# Side-chain choices in a minibinder against a HEAT repeat protein

The target was a HEAT repeat domain-containing protein from Carnobacterium maltaromaticum.

Target sequence: MYNELDNYLSSEFSVDYWSDEGINIAVTTVENFSEDDWKLLVINASEKSPDWQVKLANVLGDFTTENSVSILISLLGSSNDEVIEAAIDSIRGMTHLDVFKNTEVRKLISVKMDQLKDKNSLLTNLIINDLKEKLVDREK

Starting binder sequence: MKKSKAELKELAKKLKEALEEYAKDDKEEKVKEFKKYARELAKAVDDSRRSVFLFVRTLERAFKEKGVDSSLEIVEKIVEAALQ

Folding the sequences together gives this model.
Amino acid sequence: MYNELDNYLSSEFSVDYWSDEGINIAVTTVENFSEDDWKLLVINASEKSPDWQVKLANVLGDFTTENSVSILISLLGSSNDEVIEAAIDSIRGMTHLDVFKNTEVRKLISVKMDQLKDKNSLLTNLIINDLKEKLVDREK
Amino acid sequence: MKKSKAELKELAKKLKEALEEYAKDDKEEKVKEFKKYARELAKAVDDSRRSVFLFVRTLERAFKEKGVDSSLEIVEKIVEAALQ
Repeated sequence: MYNELDNYLSSEFSVDYWSDEGINIAVTTVENFSEDDWKLLVINASEKSPDWQVKLANVLGDFTTENSVSILISLLGSSNDEVIEAAIDSIRGMTHLDVFKNTEVRKLISVKMDQLKDKNSLLTNLIINDLKEKLVDREK
Repeated sequence: MKKSKAELKELAKKLKEALEEYAKDDKEEKVKEFKKYARELAKAVDDSRRSVFLFVRTLERAFKEKGVDSSLEIVEKIVEAALQ
């Protein structure tokens, strides 16, 4: 399962294909992950290309588990703004999880949102504002 | 790539119509149609590959979580900002 995901994410996809169909194949693969598959993903993800990491971050947005969240938070440490943005996009769908009560996690997210705003498009701002609103609401 | 104000408004109209049709008839072809117009509008606002994907996902999630009116509001917000 991990090797199947790794090979798939290494492929080149048009944005239209990835958006419409390609991401769902990867989601299905991850739905079948064992704990060993998750361990391999955690070990290897940081060494992959930025494009691979962006696609992984897109996929993990459908998984609100501790393994998924920990990988997404680690991707916030990327030197590539596209990877950071993809991680933020996925995180904004899972702000109800207890990990986002952690002050150091919230501080990291805030720093990375500010970093993206300095280079931002209108569409990036949409995502940043959504996450900011959801983090305010998480006290509920 | 820049589009005229009229072109942006027409894309937004087509996208909103496609979202409303999807709300009436939950079929795969309706999903593909709104995604097509969403990609076209996103490309007109910002031609980066990542922004196109993010806009489509944002509309899809808003629709599924909060209903069609939420997705229509997002379309309006993006168009208003782009026309500033």

All structures and outcomes described here were computed rather than measured, so they may not reflect real binding.

## Binder helices 3 and 4

The first variant carried I78V, in binder helix 4, and was predicted to bind about as strongly as the starting design. Isoleucine had rested against the target's L123 and L126, whereas valine, one carbon smaller, reached only L123. The contact with L126 apparently mattered little in this setting. The starting design remained the parent sequence, the best so far and the base for further mutations.

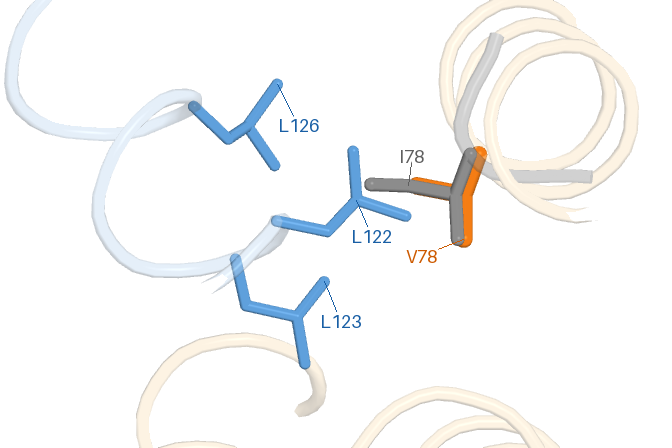
I78V beside target L122, L123 and L126, with the old side chain in gray, the new one in orange and target residues in blue. Dashes in these pictures mark polar contacts in a single prediction; the text counts only contacts that most of the models share.

R50V, F55H, V56L and T58Q, placed together in helix 3, shifted predicted binding very favorably. Binder position 50 gave up salt bridges to target E82 and E85, and its valine settled against target V54 and E82. Q58 kept the hydrogen bond to target R92 and also reached target L126. Position 55 stayed against target L123, and position 56 still only grazed target S19. A compact nonpolar group may suit the surface near target V54, although no mutation was tested alone. This variant became the parent sequence.

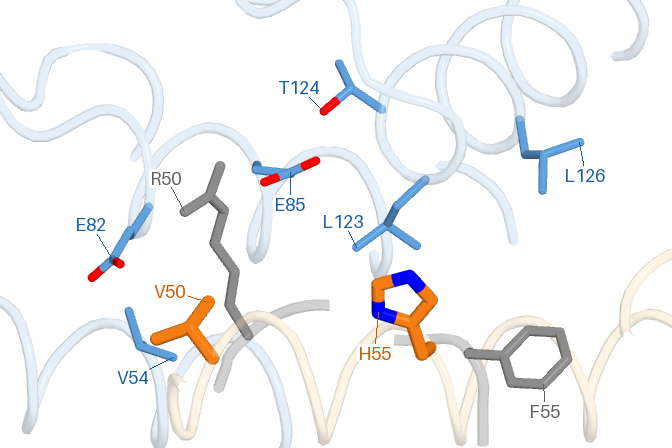
R50V and F55H with target V54, E82, E85 and L123.

Benchmarked against the new parent sequence, the variant with V50T, L54I and I78L ranked far lower for predicted binding. It could not be placed reliably on the target, so its contacts offered no explanation. In the parent, binder V50 had met target V54 and E82, binder L54 had lain across target E85, D89 and L123, and binder I78 had just brushed target L122. The combination was dropped.

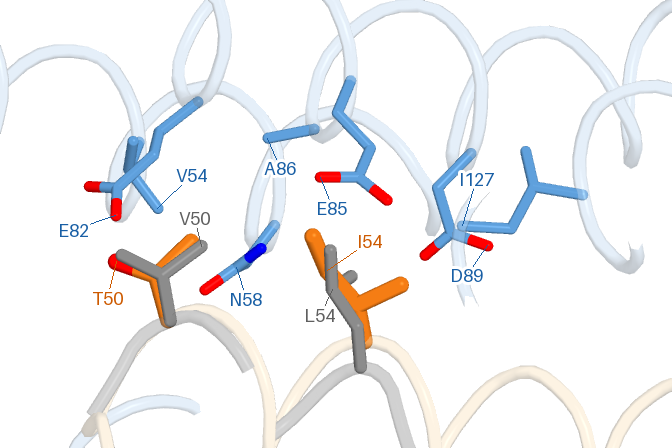
L54I and V50T near target V54, E82, E85 and D89.

## Binder helix 2 and the surface around target L123

The variant combining R39Q in helix 2 with S51L and H55F in helix 3 was expected to bind more strongly. Q39 lost arginine's salt bridges to target D16 and D20, but hydrogen-bonded to D16 and stayed against target V15. Where serine had scarcely reached target L123, L51 leaned on both that residue and target E85. F55 extended its contact from target L123 to L126. Fuller coverage of these leucines was a plausible source of the gain, and all three mutations entered the parent sequence.

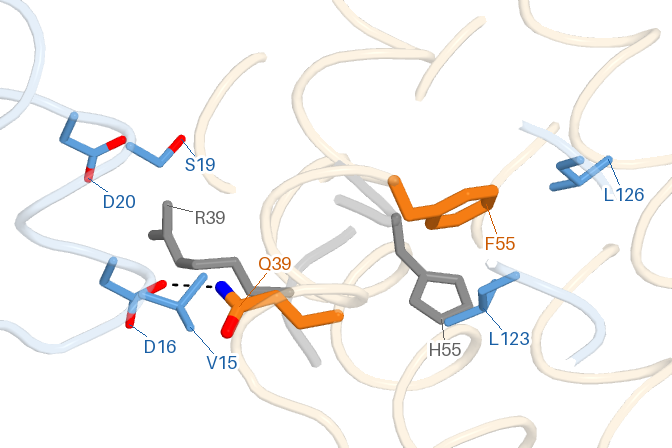
R39Q and H55F with target V15, D16, D20, L123 and L126.

Introducing A42L, R61A and K77Q into the parent sequence sharply weakened modelled binding. In helix 2, L42 made fuller contact with target L123 than alanine had. However, A61 in helix 3 lost the salt bridge to target D89, and Q77 in helix 4 kept little of lysine's contact with target L126. These losses may have outweighed the new packing, or the larger residue at 42 may itself have fitted poorly. None was kept.

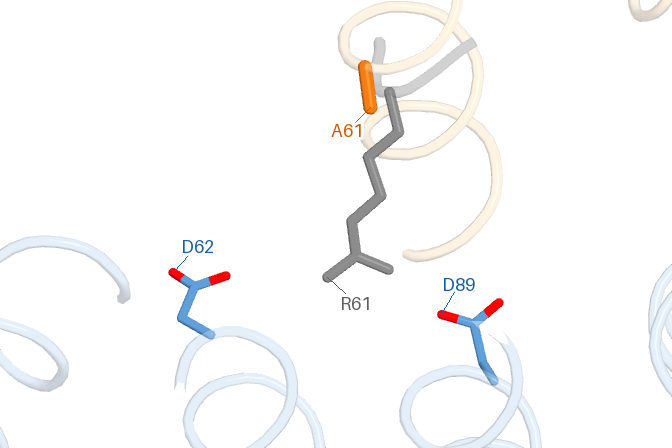
R61A with target D62 and D89.

Compared with the parent sequence, the variant bearing A42D, L51R, F53W and I78M ranked much lower for computed binding and had no dependable pose. Binder A42, L51 and I78 had all been near target L123, so the mutations would have brought charges beside a nonpolar surface. Tryptophan might also have crowded the place that binder F53 occupied among target W18, S19, I23 and N58. Both ideas were inferences from the parent structure.

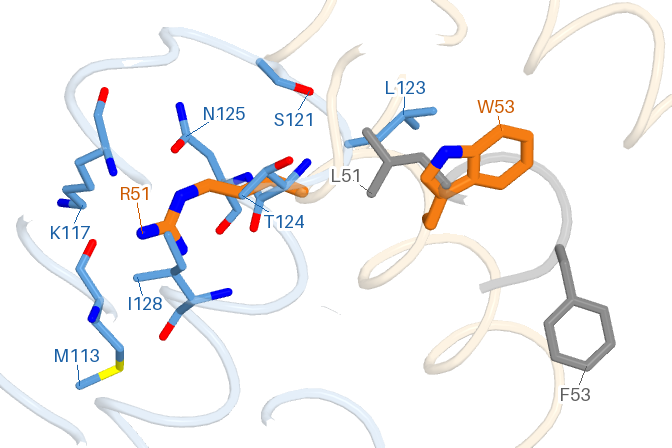
F53W and L51R, with the variant laid onto the earlier design's pose, shown with target M113, K117, S121, L123, T124, N125 and I128.

## The face of helix 3 and the loop before it

The variant with V50I, L51W and R57H was predicted to bind far less strongly, and its position on the target was uncertain. The first two mutations enlarged side chains already in contact, V50 with target V54 and E82, and L51 with target E85 and L123. The third removed an arginine that had hydrogen-bonded to the backbone of target N58. Crowding and lost reach were both possible causes, and the parent sequence stood.

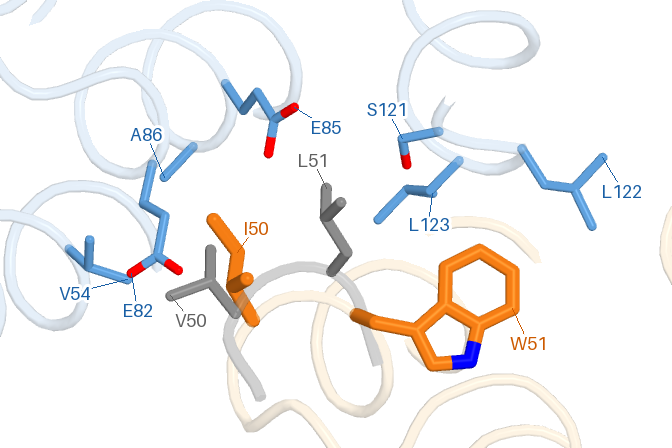
L51W and V50I near target V54, E82, E85 and L123.

K30N, V45I, D46E and L54I together moved predicted binding steeply downward. Binder position 30 had no lasting target contact before or after, and position 45 stayed on target L122. In the loop, E46 added hydrogen bonds to the backbone of target L122 and L123. Meanwhile, I54 lacked leucine's contact with target E85, binder F55 and K77 came away from target L126, and binder R61 lost its salt bridge to target D89. The extra hydrogen bonds apparently could not compensate.

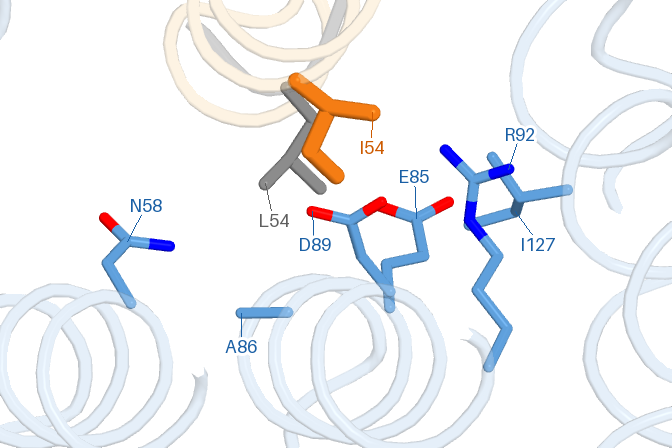
L54I among target E85, A86, D89 and I127.

Set against the parent sequence, the variant with R49S, L51H and F53L ranked far lower for expected binding. S49 lost arginine's hydrogen bond to the backbone of target F13 and most of its contact with target V15. H51 retained leucine's packing partners and added hydrogen bonds to target E85, S121 and T124. L53 kept target W18 but no longer reached S19, I23 or N58. Again, new polar contacts came with thinner packing elsewhere, and the variant was set aside.

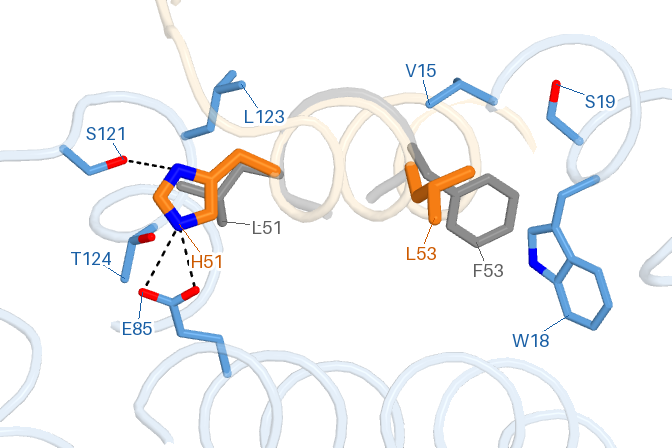
L51H and F53L with target W18, S19, E85, S121 and T124.

The variant carrying Q58R, R61M and A82K was modelled as a much weaker binder, with no trustworthy bound arrangement. In the parent sequence, Q58 had hydrogen-bonded to target R92, R61 had paired with target D89, and A82 had lightly touched target L122. Putting a positive charge near target R92 while removing the partner of target D89 could have spoiled the charge match, but the effects could not be separated.

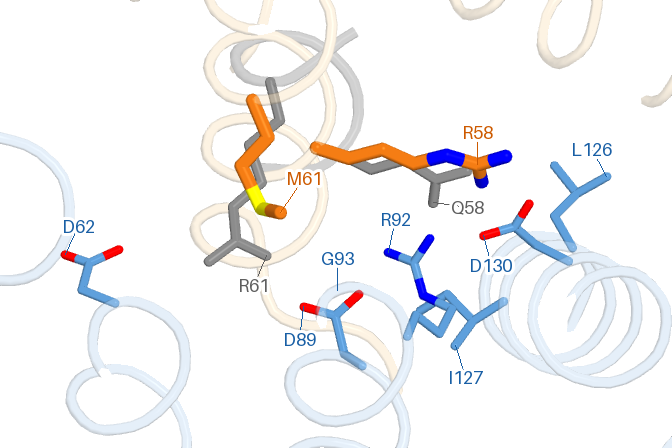
Q58R and R61M near target D89, R92, L126 and D130.

F53H, placed alone in the parent sequence, greatly reduced predicted binding. No reliable pose remained. Phenylalanine had nestled among target W18, S19, I23 and N58. Histidine is also aromatic, but it is smaller and more polar, so the result suggested that this site depended on the size and hydrophobicity of the ring.

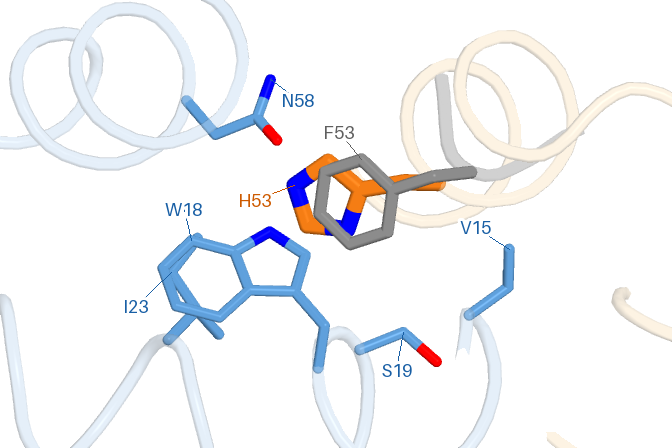
F53H with target W18, S19, I23 and N58.

Benchmarked against the parent sequence, the L54W variant ranked far lower for predicted binding. It too lacked a convincing placement. Leucine had fitted against target I127, E85 and D89, a reminder that acidic residues also offer carbon atoms to pack against. The broad, rigid ring of tryptophan was probably a poor fit for this space, and leucine was retained.

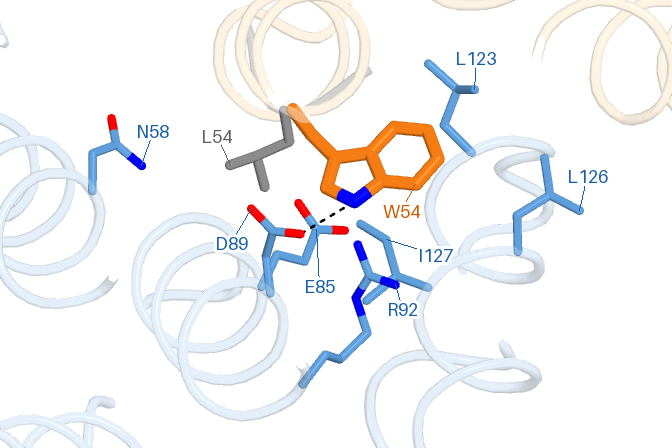
L54W among target E85, D89, L123 and I127.

## The target helix from L122 to I127

The I78L variant was expected to bind more strongly than the parent sequence. Leucine touched target L122, L123 and L126, just as isoleucine had. Nearby, binder A42 gained contact with target L123, while binder K77 left target L126. The contacts did not clearly explain the gain, though moving the side-chain branch may have let the helices seat better. I78L joined the parent sequence. Its earlier appearance in a losing variant, with V50T and L54I on a different parent, had been a poor guide to its own effect.

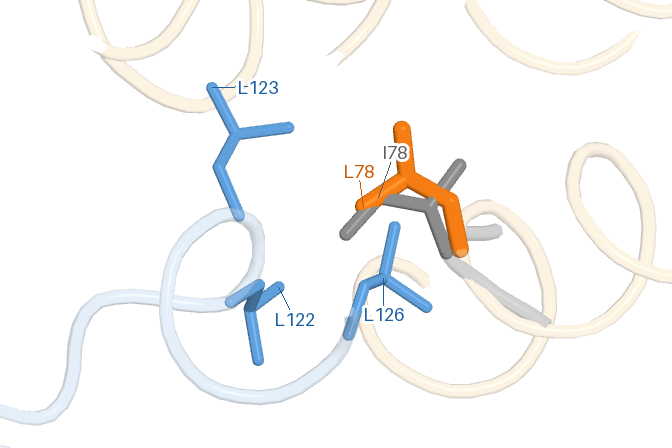
I78L against target L122, L123 and L126.

V50T, L54I and Q58R, added to this parent sequence, shifted computed binding unfavorably. T50 kept valine's contacts with target V54 and E82, while I54 again missed target E85. R58 formed a salt bridge with target D130 and a hydrogen bond to the backbone of target L126, but sat close to the like charge of target R92. Binder R61 also lost its salt bridge to target D89. The gains seemed not to cover these costs, and the mutations were discarded.

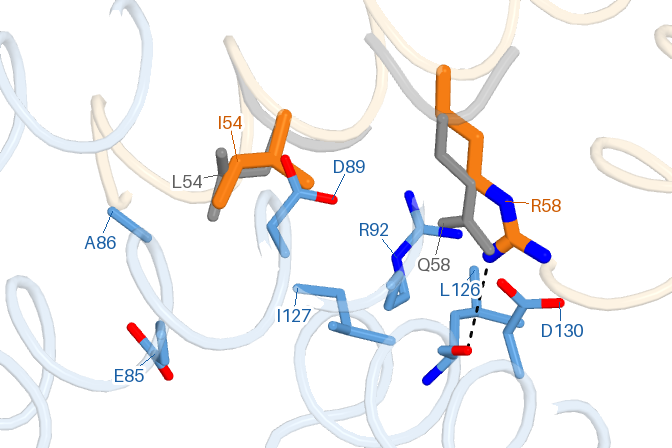
L54I and Q58R with target E85, D89, R92, L126 and D130.

Relative to the parent sequence, the L51V variant ranked much lower for modelled binding. Valine still touched target L123 but fell short of target E85. Binder A42 and F55 lost their contacts with target L123 and L126, respectively, and binder R57 switched its salt bridge from target D62 to D89. Leucine's length and shape thus appeared to support the neighboring contacts as well as its own.

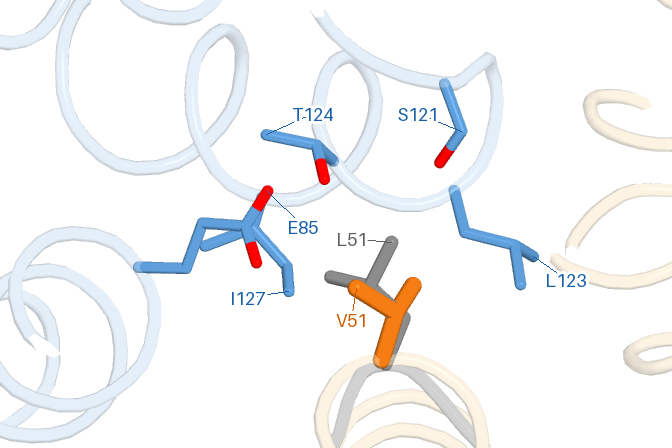
L51V beside target E85, S121 and L123.

## The surface around target W18, N58 and D89

The F53N variant was predicted to bind far less strongly. Asparagine made a hydrogen bond to target N58 but surrendered the ring's packing against target W18, S19, I23 and N58. Binder R57 also lost its salt bridge to target D62. As with histidine, a smaller polar side chain seemed unable to replace the broad nonpolar face of phenylalanine.

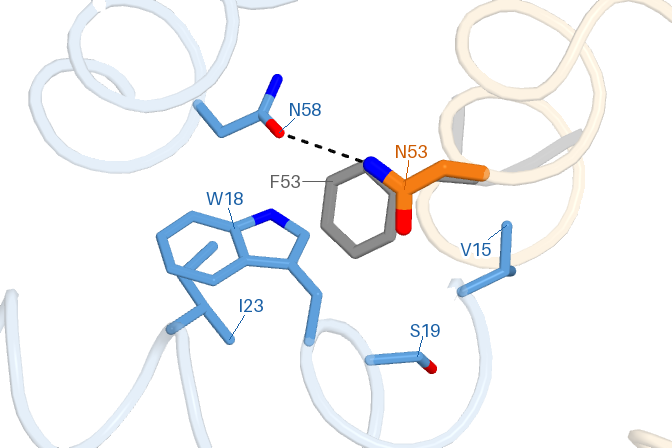
F53N with target W18, S19, I23 and N58.

V45L, L54F, R57T and Q58L, when placed in the parent sequence, caused a large fall in predicted binding. F54 exchanged contact with target E85 for target L126, and the short T57 reached neither target N58 nor D62. L45 only skimmed target L122, as L58 did target R92 and L126. With several contacts weakened at once, no single mutation could be blamed, and the parent sequence was unchanged.

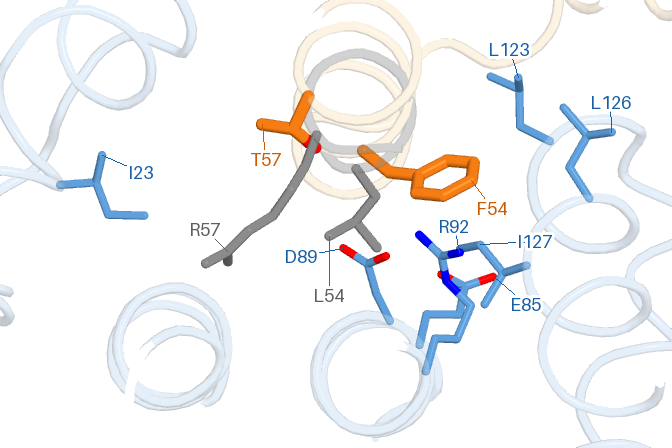
L54F and R57T near target I23, E85, D89, L126 and I127.

## The interface as a whole

The best design overall carried R39Q, R50V, S51L, V56L, T58Q and I78L, with position 55 restored to phenylalanine. It ranked far above the starting design for predicted binding, and its interface was modelled with confidence.

Final binder sequence: MKKSKAELKELAKKLKEALEEYAKDDKEEKVKEFKKYAQELAKAVDDSRVLVFLFLRQLERAFKEKGVDSSLEIVEKLVEAALQ

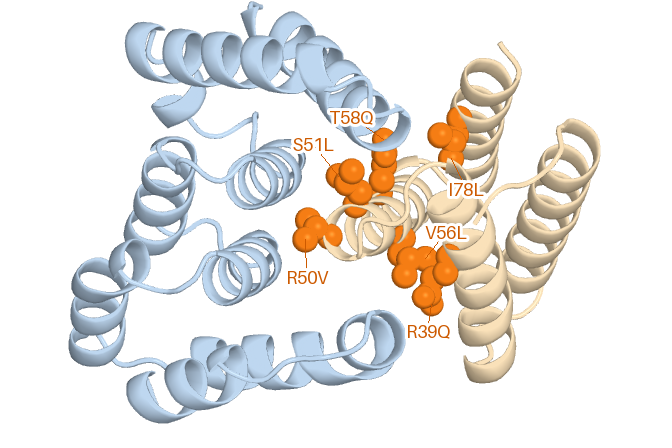
The whole final complex, with the target in pale blue, the binder in pale orange and side chains that differ from the start as orange spheres.

The predictions favored a closely fitted nonpolar face on binder helix 3. Single mutations gave the clearest support to phenylalanine at 53, against target W18, S19, I23 and N58; leucine at 51, spanning target E85 and L123; and leucine at 54, against target E85, D89 and I127. On helix 4, leucine was preferred to isoleucine at 78 for covering target L122, L123 and L126, a patch also met by binder A42, V45, F55 and A81. Valine at 50, phenylalanine at 55 and glutamine at 39 and 58 were supported only as parts of combinations.

Around this core, the favored design paired binder K35, R57 and R61 with target D20, D62 and D89, respectively. Every variant that replaced R57 or R61 fared far worse, although each carried other mutations too.

The predictions argued against smaller or polar residues at binder position 53, valine at 51 and tryptophan at 54. Less directly, they disfavored charged or aromatic residues at 51, isoleucine or phenylalanine at 54, and arginine at 58 beside target R92. Overall, they favored preserving well-fitted nonpolar packing over trading it for additional hydrogen bonds or salt bridges.